The binder covers a largely helical surface of a DUF7344 domain-containing protein from unclassified Halobacteriales. Small side chains and a histidine occupy the middle of this patch, with positively charged residues around them. All structures and effects described here come from computing and comparing predicted interfaces, and none has been measured.

Target sequence: MSTSSSPAERTGTADLTTDERHRLLSNDRRRATLAVLGDRTAPVKLADLAAAVANRMTDADAADEELVDRMKASLHHAHLPKMDSLGVVEYEPGTCRVESYRPVPDAAVI

Starting minibinder, 69 residues: GSKIKKFIFKDGNYTLTIEAEDKGKELKITIKYENPNSSKSVYIPFYLNKDEIEDVLENYIKLLKKLNQ

Computed backbone of the complex, before any changes:
Amino acid sequence: MSTSSSPAERTGTADLTTDERHRLLSNDRRRATLAVLGDRTAPVKLADLAAAVANRMTDADAADEELVDRMKASLHHAHLPKMDSLGVVEYEPGTCRVESYRPVPDAAVI
Amino acid sequence: GSKIKKFIFKDGNYTLTIEAEDKGKELKITIKYENPNSSKSVYIPFYLNKDEIEDVLENYIKLLKKLNQ
């Protein structure tokens, strides 16, 4: 006899419409960000996240400093705010931390 | 060559300029903060896919509204 009175007790994966999921996963950087967050425990510093995402996306042994700096800027100004607006992450721009995040099922499928 | 589009937001003495330069595969985004009462300026270049500039603009419009509170 469950009703609509229990949504505050639901946790776990992000609750996205099909369109929101498609928009989220259409970007390589956002997909890589989800993968990195899946291996981490919140909170996650922007600098650490950007380094890990840049490393994941490069064919080289490690991303150089310039690539990491550019990734940090794109995550801070565009991707993390967008992911926050979709309810996938809680991003605090004043402290540059992802405070929480929800897994997105099959993030590699799009 | 490359075309540069500018989006300019003003709030009191502050000017926020977002420049988007089309580099073919991606946009190069430069953000500049100006305060005419000081010589301080900040440029933060990064790259976005072409369909992502609206996300940056929405984020900064929201941020400017908070600064007016």

In the starting design, the binder's I31, F46 and Y60 gather around the target's H77. From the fifth strand, F46 also reaches A73 and S74, Y47 lies against R70, and L48 against A78. The binder's helix places V56 on A78 and N59 on P81, while its acidic E26, E52 and D55 pair with the target's R29, R30 and K82, respectively. Each trial mutates the current lead, the best design up to that point.

## Trial 1: L48Y and E52R

The L48Y/E52R mutant should bind the target less avidly than the starting design. The binder's L48 rests on the target's A78, and E52, in the helix, pairs with R30 and hydrogen-bonds to N27. The variant cannot be placed reliably. Charge repulsion from R30 is a plausible cause, although the bulkier tyrosine may contribute.

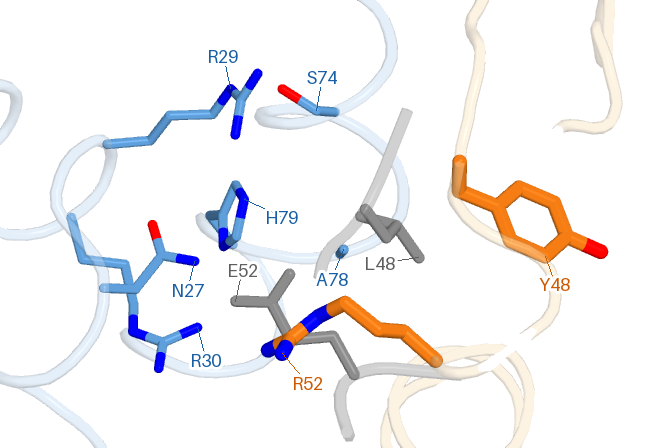
L48Y and E52R near the target's N27, R30 and A78, with old side chains gray, new ones orange and target residues blue. Only one of the repeated predictions is pictured each time, with dashes for its possible hydrogen bonds; the text counts only contacts that most of the models share.

## Trial 2: L48F and Y60Q

In the L48F/Y60Q variant, predicted recognition of the target is poorer than in the starting design. Phenylalanine enlarges the side chain facing the target's A78, while glutamine removes a helix residue's ring that both packs against and hydrogen-bonds to the target's H77. No dependable binding mode emerges, and either mutation could be responsible.

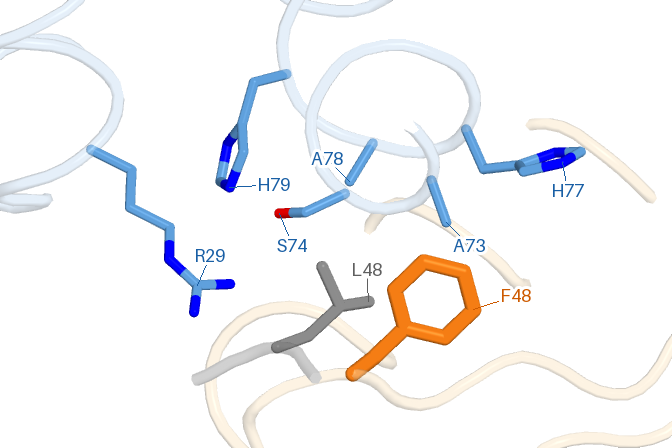
L48F beside the target's A73, S74, H77 and A78.

## Trial 3: I31N

With I31N in place, the binder is predicted to underperform the starting design. I31, on the third strand, lies against the target's H77, whereas the variant's position on the target is uncertain. A polar amide may cover the histidine less well, or may unsettle the binder's own sheet.

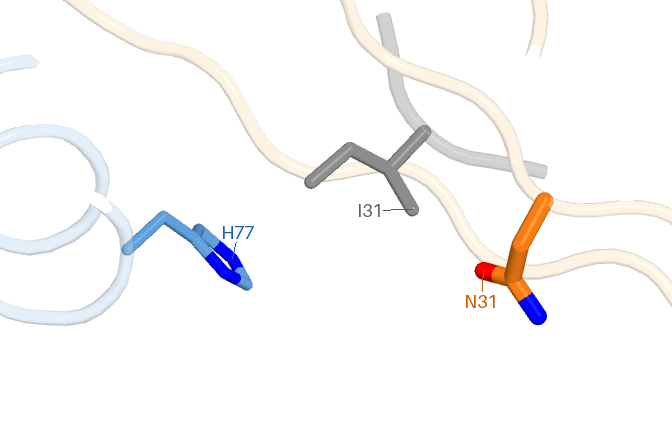
I31N and the target's H77, with the variant laid onto the earlier design's pose.

## Trial 4: I44T

For the I44T variant, binding to the target probably improves, and it becomes the current lead. The isoleucine, in a binder loop, only grazes the target's A73, and threonine makes no lasting contact. Instead, the binder shifts: its E26 leaves R29 to pack against and pair with R70, L48 gains S74, I31 loses H77, and F46 loses S74. The benefit seems to come indirectly, through this repositioning.

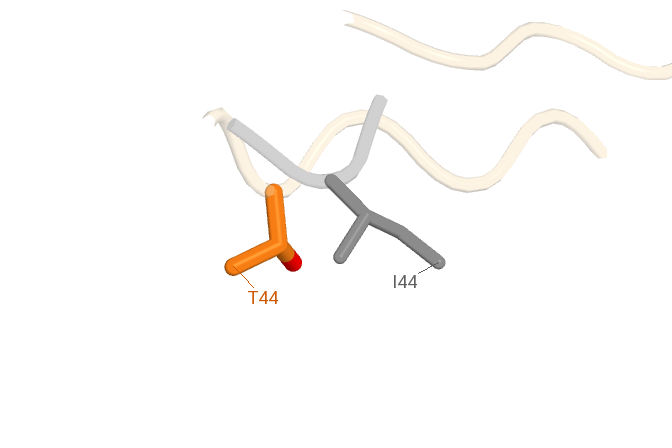
I44T, with the old binder laid onto the new pose and no target residue close enough to be drawn.

## Trial 5: Y47I, L48V and D51E

The Y47I/L48V/D51E mutant should bind the target far more avidly than the current lead, which it replaces. On the fifth strand, I47 keeps the tyrosine's packing against the target's R70, while V48 only brushes A73 and S74, where leucine pressed on S74. In the helix, E51 just reaches N27, whereas aspartate had no steady partner. These modest changes do not explain so large a gain, though smaller, strand-favoring side chains may seat the sheet better.

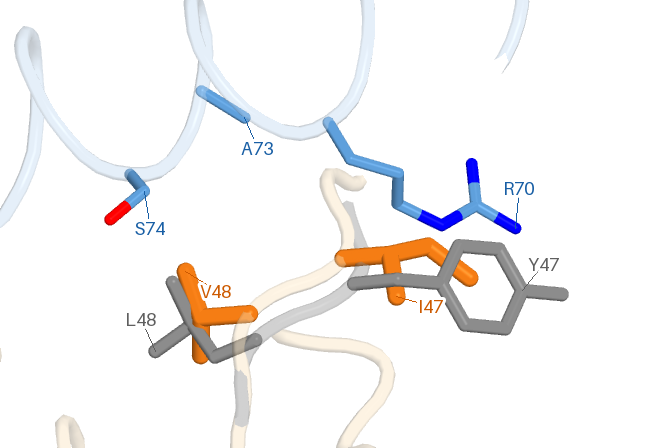
Y47I and L48V facing the target's R70, A73 and S74.

## Trial 6: E26D and Y60N

In the E26D/Y60N variant, modelled recognition is much poorer than in the current lead. Shortening the binder's E26 removes both its salt bridge and its packing with the target's R70. N60 retains the tyrosine's kinds of contact with H77 and adds a backbone hydrogen bond, but the binder sits differently. The lost reach to R70 may matter, as may the lost aromatic ring.

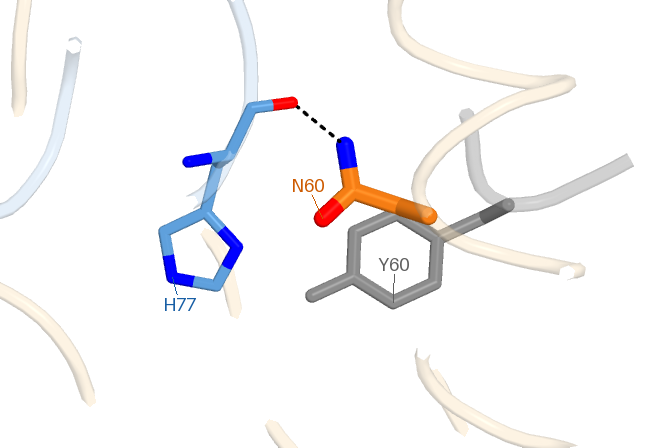
Y60N next to the target's H77.

## Trial 7: N49A, E52K and V56W

With N49A, E52K and V56W in place, the binder is expected to fall far short of the current lead. In that design, N49 skims the target's R29, V56 rests on H77, and E52 pairs with R29, hydrogen-bonds to S74 and H79, and packs against H79. The variant finds no reliable placement. Lysine would reverse a well-connected charge, and tryptophan may crowd the interface.

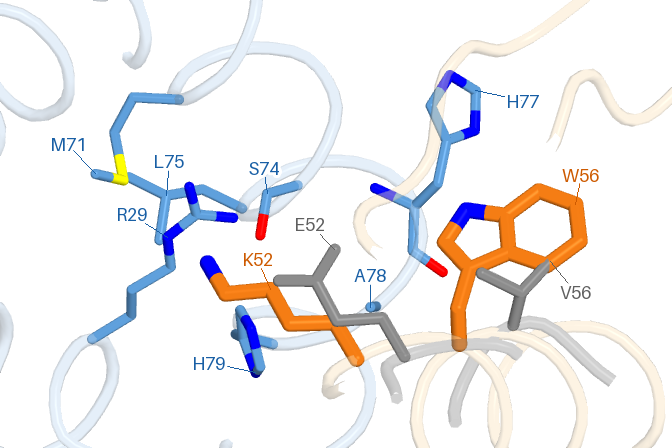
E52K and V56W near the target's R29, S74, H77 and H79, with the variant laid onto the earlier design's pose.

## Trial 8: E26N and N59H

For the E26N/N59H variant, binding probably deteriorates relative to the current lead. Neutral N26 gives up the salt bridge and scarcely reaches the target's R70. In the binder's helix, H59 packs against H77 and P81 but lacks the asparagine's hydrogen bond to the H77 backbone. Added packing apparently does not repay the two lost polar interactions.

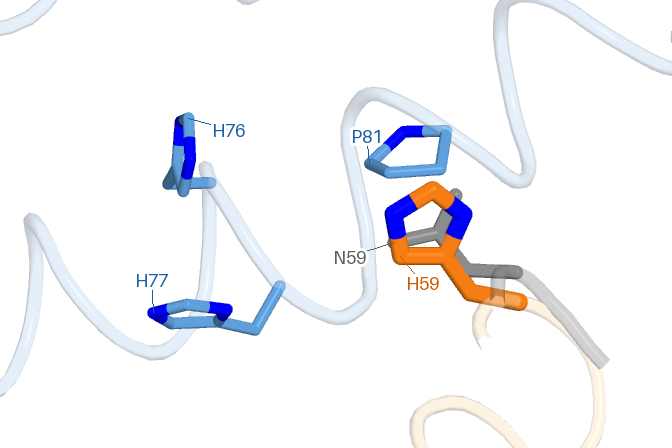
N59H beside the target's H76, H77 and P81.

## Trial 9: V48I

The V48I mutant should bind the target about as well as the current lead, which is retained. The binder's valine lightly touches the target's A73 and S74, and isoleucine lightly touches S74 alone. This strand position seems to accept either branched side chain, with no reward for the extra carbon.

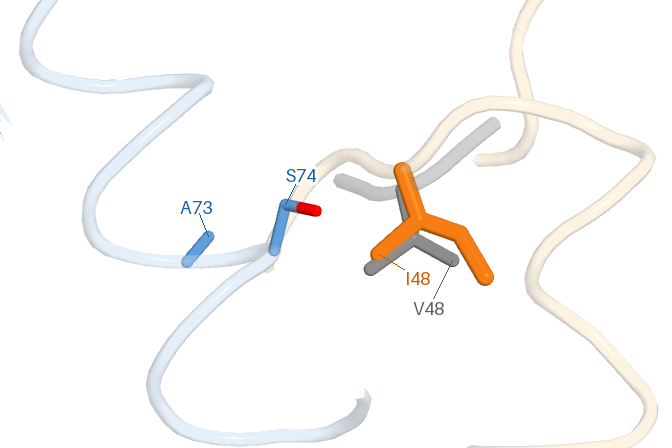
V48I opposite the target's A73 and S74.

## Trial 10: F46Y, I47D and D55V

In the F46Y/I47D/D55V variant, predicted recognition is far poorer than in the current lead. There, the binder's F46 covers the target's H77, I47 lies along R70, and D55 pairs with R30 while touching A78. The variant has no trustworthy pose. Making two nonpolar strand contacts more polar and deleting a helix charge could each be costly, but their effects cannot be separated.

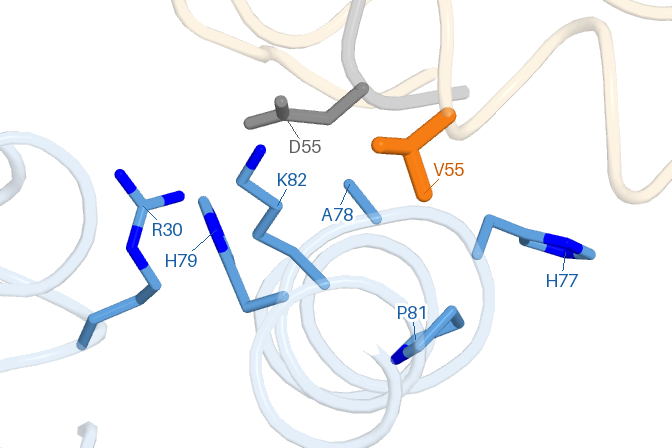
D55V near the target's R30, A78 and K82.

## Trial 11: P45T, I61V and K62N

With P45T, I61V and K62N in place, the binder roughly matches the current lead in the predictions, and the mutations are not kept. Loop position 45 and helix position 61 make no steady target contact with either side chain. Asparagine at 62 loses only the lysine's glancing touch on the target's S85, which appears dispensable.

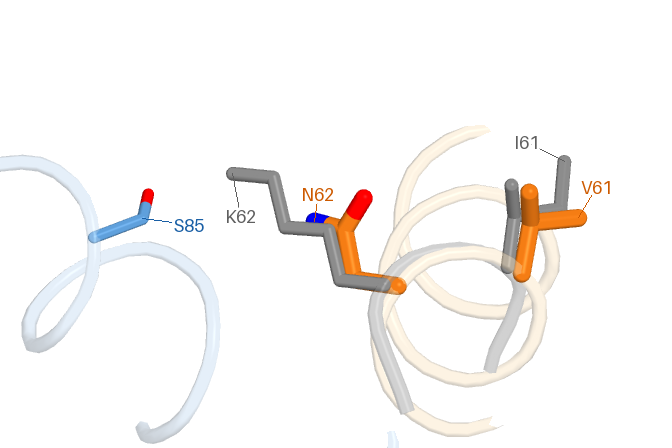
K62N and I61V, shown with the target's S85.

## Trial 12: N59S and K62Y

For the N59S/K62Y variant, binding probably deteriorates sharply. S59 keeps the contact with the target's P81 and adds packing on A78, but its hydrogen bond moves from the backbone of H77 to that of A78. Y62 bonds to D84 and packs against D84 and S85, while the binder's V56 loses H77. New contacts at the edge seem a poor exchange for a hold on the central histidine.

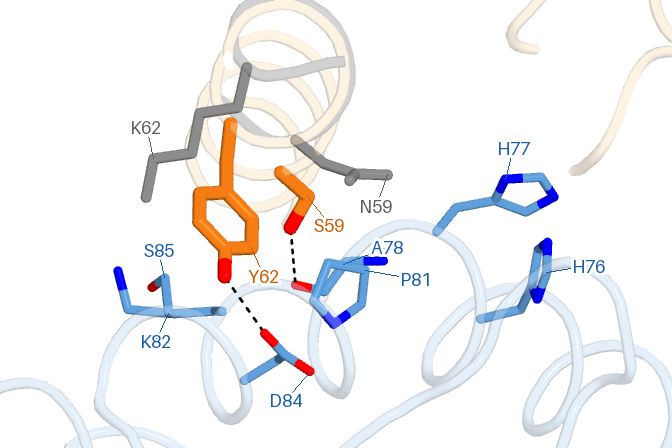
N59S and K62Y along the target's H77, A78, P81, D84 and S85.

## Trial 13: F46G and N59R

The F46G/N59R mutant should bind much less avidly than the current lead. Glycine removes the ring that the binder's strand lays on the target's H77. Arginine replaces the compact amide that bonds to that histidine's backbone and touches P81. No convincing pose remains, perhaps because two contacts with H77 are disturbed together.

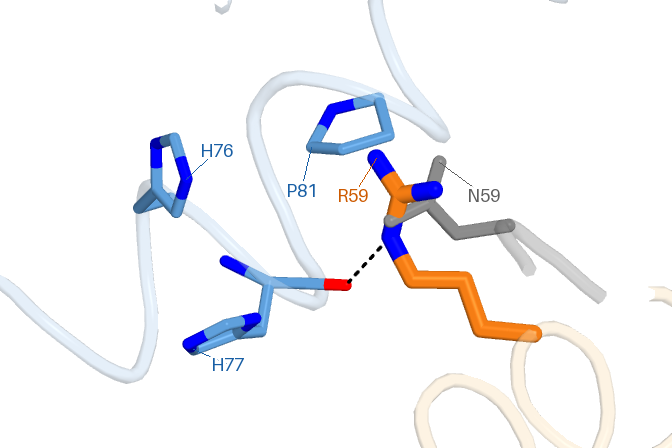
N59R near the target's H76, H77 and P81.

## Trial 14: S39G and N49L

In the S39G/N49L variant, recognition is predicted to improve over the current lead, and both mutations are carried forward. Position 39, on the binder's fourth strand, has no steady target contact before or after. On the fifth, leucine turns a faint touch on the target's R29 into packing. Arginine's hydrocarbon stem suits such a partner, making N49L the likelier contributor, although it is not tested alone.

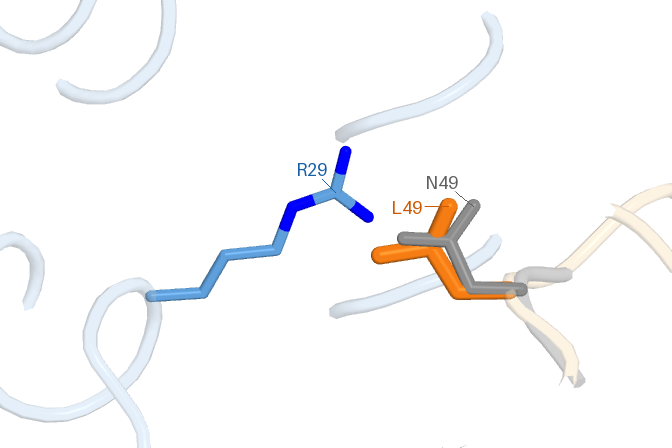
N49L against the target's R29.

## Trial 15: L49D and V56T

With L49D and V56T in place, the binder is expected to underperform the current lead by a wide margin. Despite its complementary charge, D49 makes no stable contact where leucine packed on the target's R29. T56 keeps the valine's contact with A78 but loses H77, and the binder adopts a different pose. The result suggests that nonpolar surface matters at one or both positions.

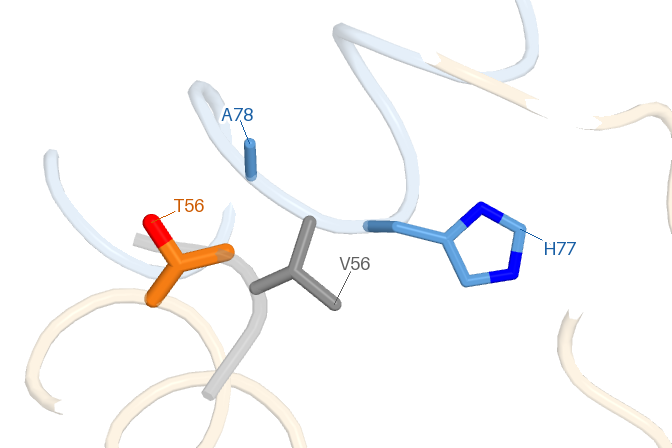
V56T beside the target's H77 and A78.

## Trial 16: Y43E and L57I

For the Y43E/L57I variant, binding probably persists essentially unchanged, and the current lead stands. Neither position 43, on the binder's fourth strand, nor 57, in its helix, engages the target steadily in either design. An added negative charge seems to offer little without a partner.

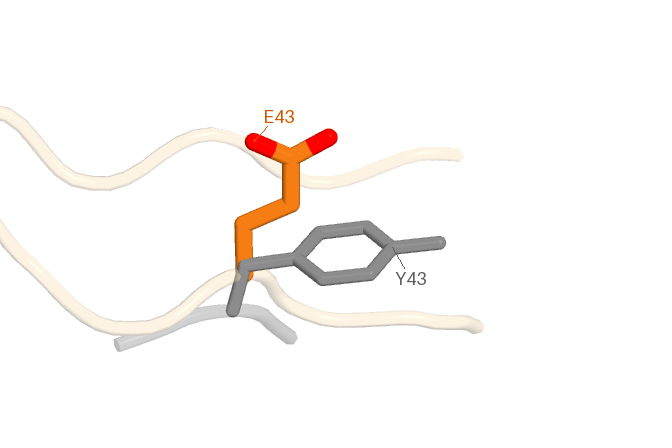
Y43E, with no target residue close enough to be drawn.

## Trial 17: G12K, N35D and N68A

The G12K/N35D/N68A mutant should bind much as the current lead does, and it is not adopted. These loop, strand and helix positions lack stable target contacts both before and after mutation. The binder's D55 gains a salt bridge with the target's K82, but without any evident overall benefit.

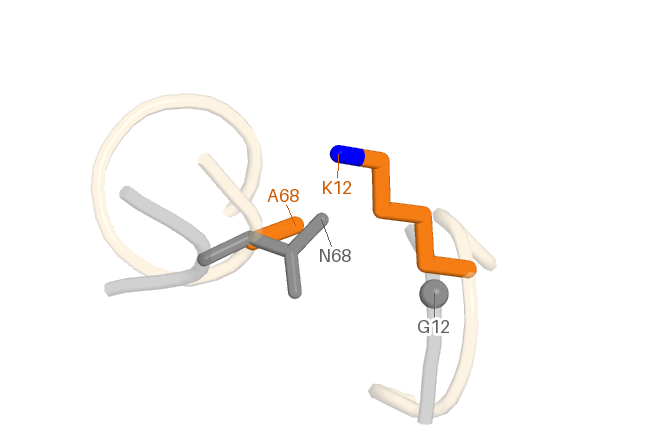
G12K and N68A, with no target residue near enough to be drawn.

## Trial 18: F46W, I47A and E52R

In the F46W/I47A/E52R variant, computed recognition is far poorer than in the current lead. Tryptophan enlarges the binder's ring over the target's A73 and H77, alanine shortens the side chain against R70, and arginine replaces the glutamate linking R29, S74 and H79. The variant cannot be positioned with confidence. Every variant with a positive residue at 52 fares poorly, consistent with repulsion, although each carries other mutations.

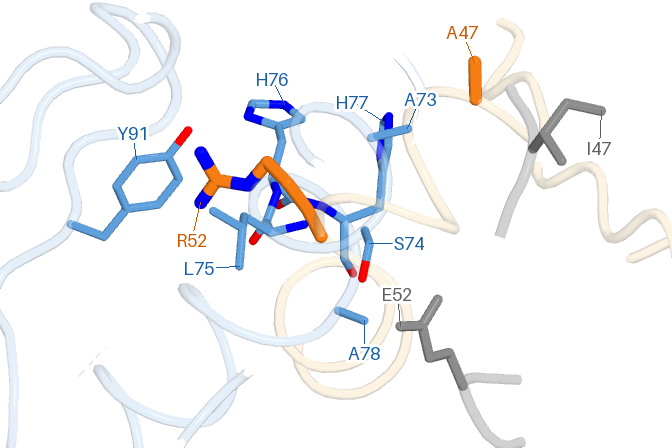
E52R and I47A near the target's A73, S74, H77 and A78, with the variant laid onto the earlier design's pose.

## What the predictions favor

The best design overall comes from trial 14 and combines S39G, I44T, Y47I, L48V, N49L and D51E. It is predicted to bind far better than the starting design, with a confidently modelled interface.

Final sequence: GSKIKKFIFKDGNYTLTIEAEDKGKELKITIKYENPNSGKSVYTPFIVLKEEIEDVLENYIKLLKKLNQ

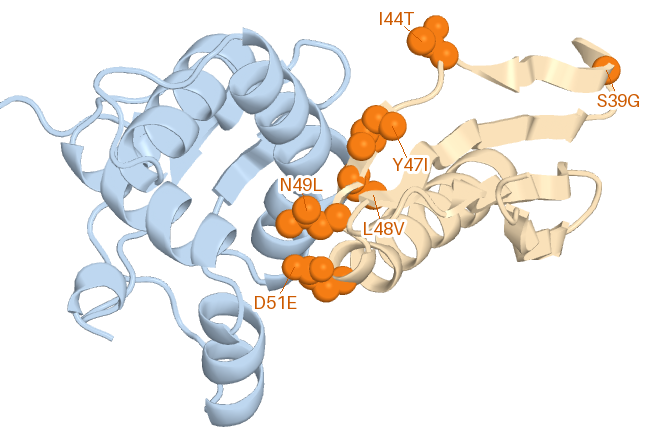
The final complex, with the target pale blue, the binder pale orange and side chains that differ from the start as orange spheres.

The predictions favor a binder that surrounds the target's H77 with an aromatic F46, a compact nonpolar V56, a Y60 that both packs and hydrogen-bonds, and an N59 amide that reaches the backbone. They also favor engaging the target's arginines in two ways. Acidic E26, E52 and D55 pair with R70, R29 and R30, respectively, while aliphatic I47 and L49 pack against R70 and R29. At the margin, the binder's E58 pairs with K82 and its K62 hydrogen-bonds to S85. Valine or isoleucine suits position 48, and threonine is preferred to isoleucine in the loop at 44.

Because most mutations are tested in groups, the cautions are inferences. The predictions discourage positive charge at 52, a shorter side chain at 26, acidic replacements at 47 and 49, bulky rings at 48 and 56, and changes that trade the hold on H77 for contacts at the edge of the site.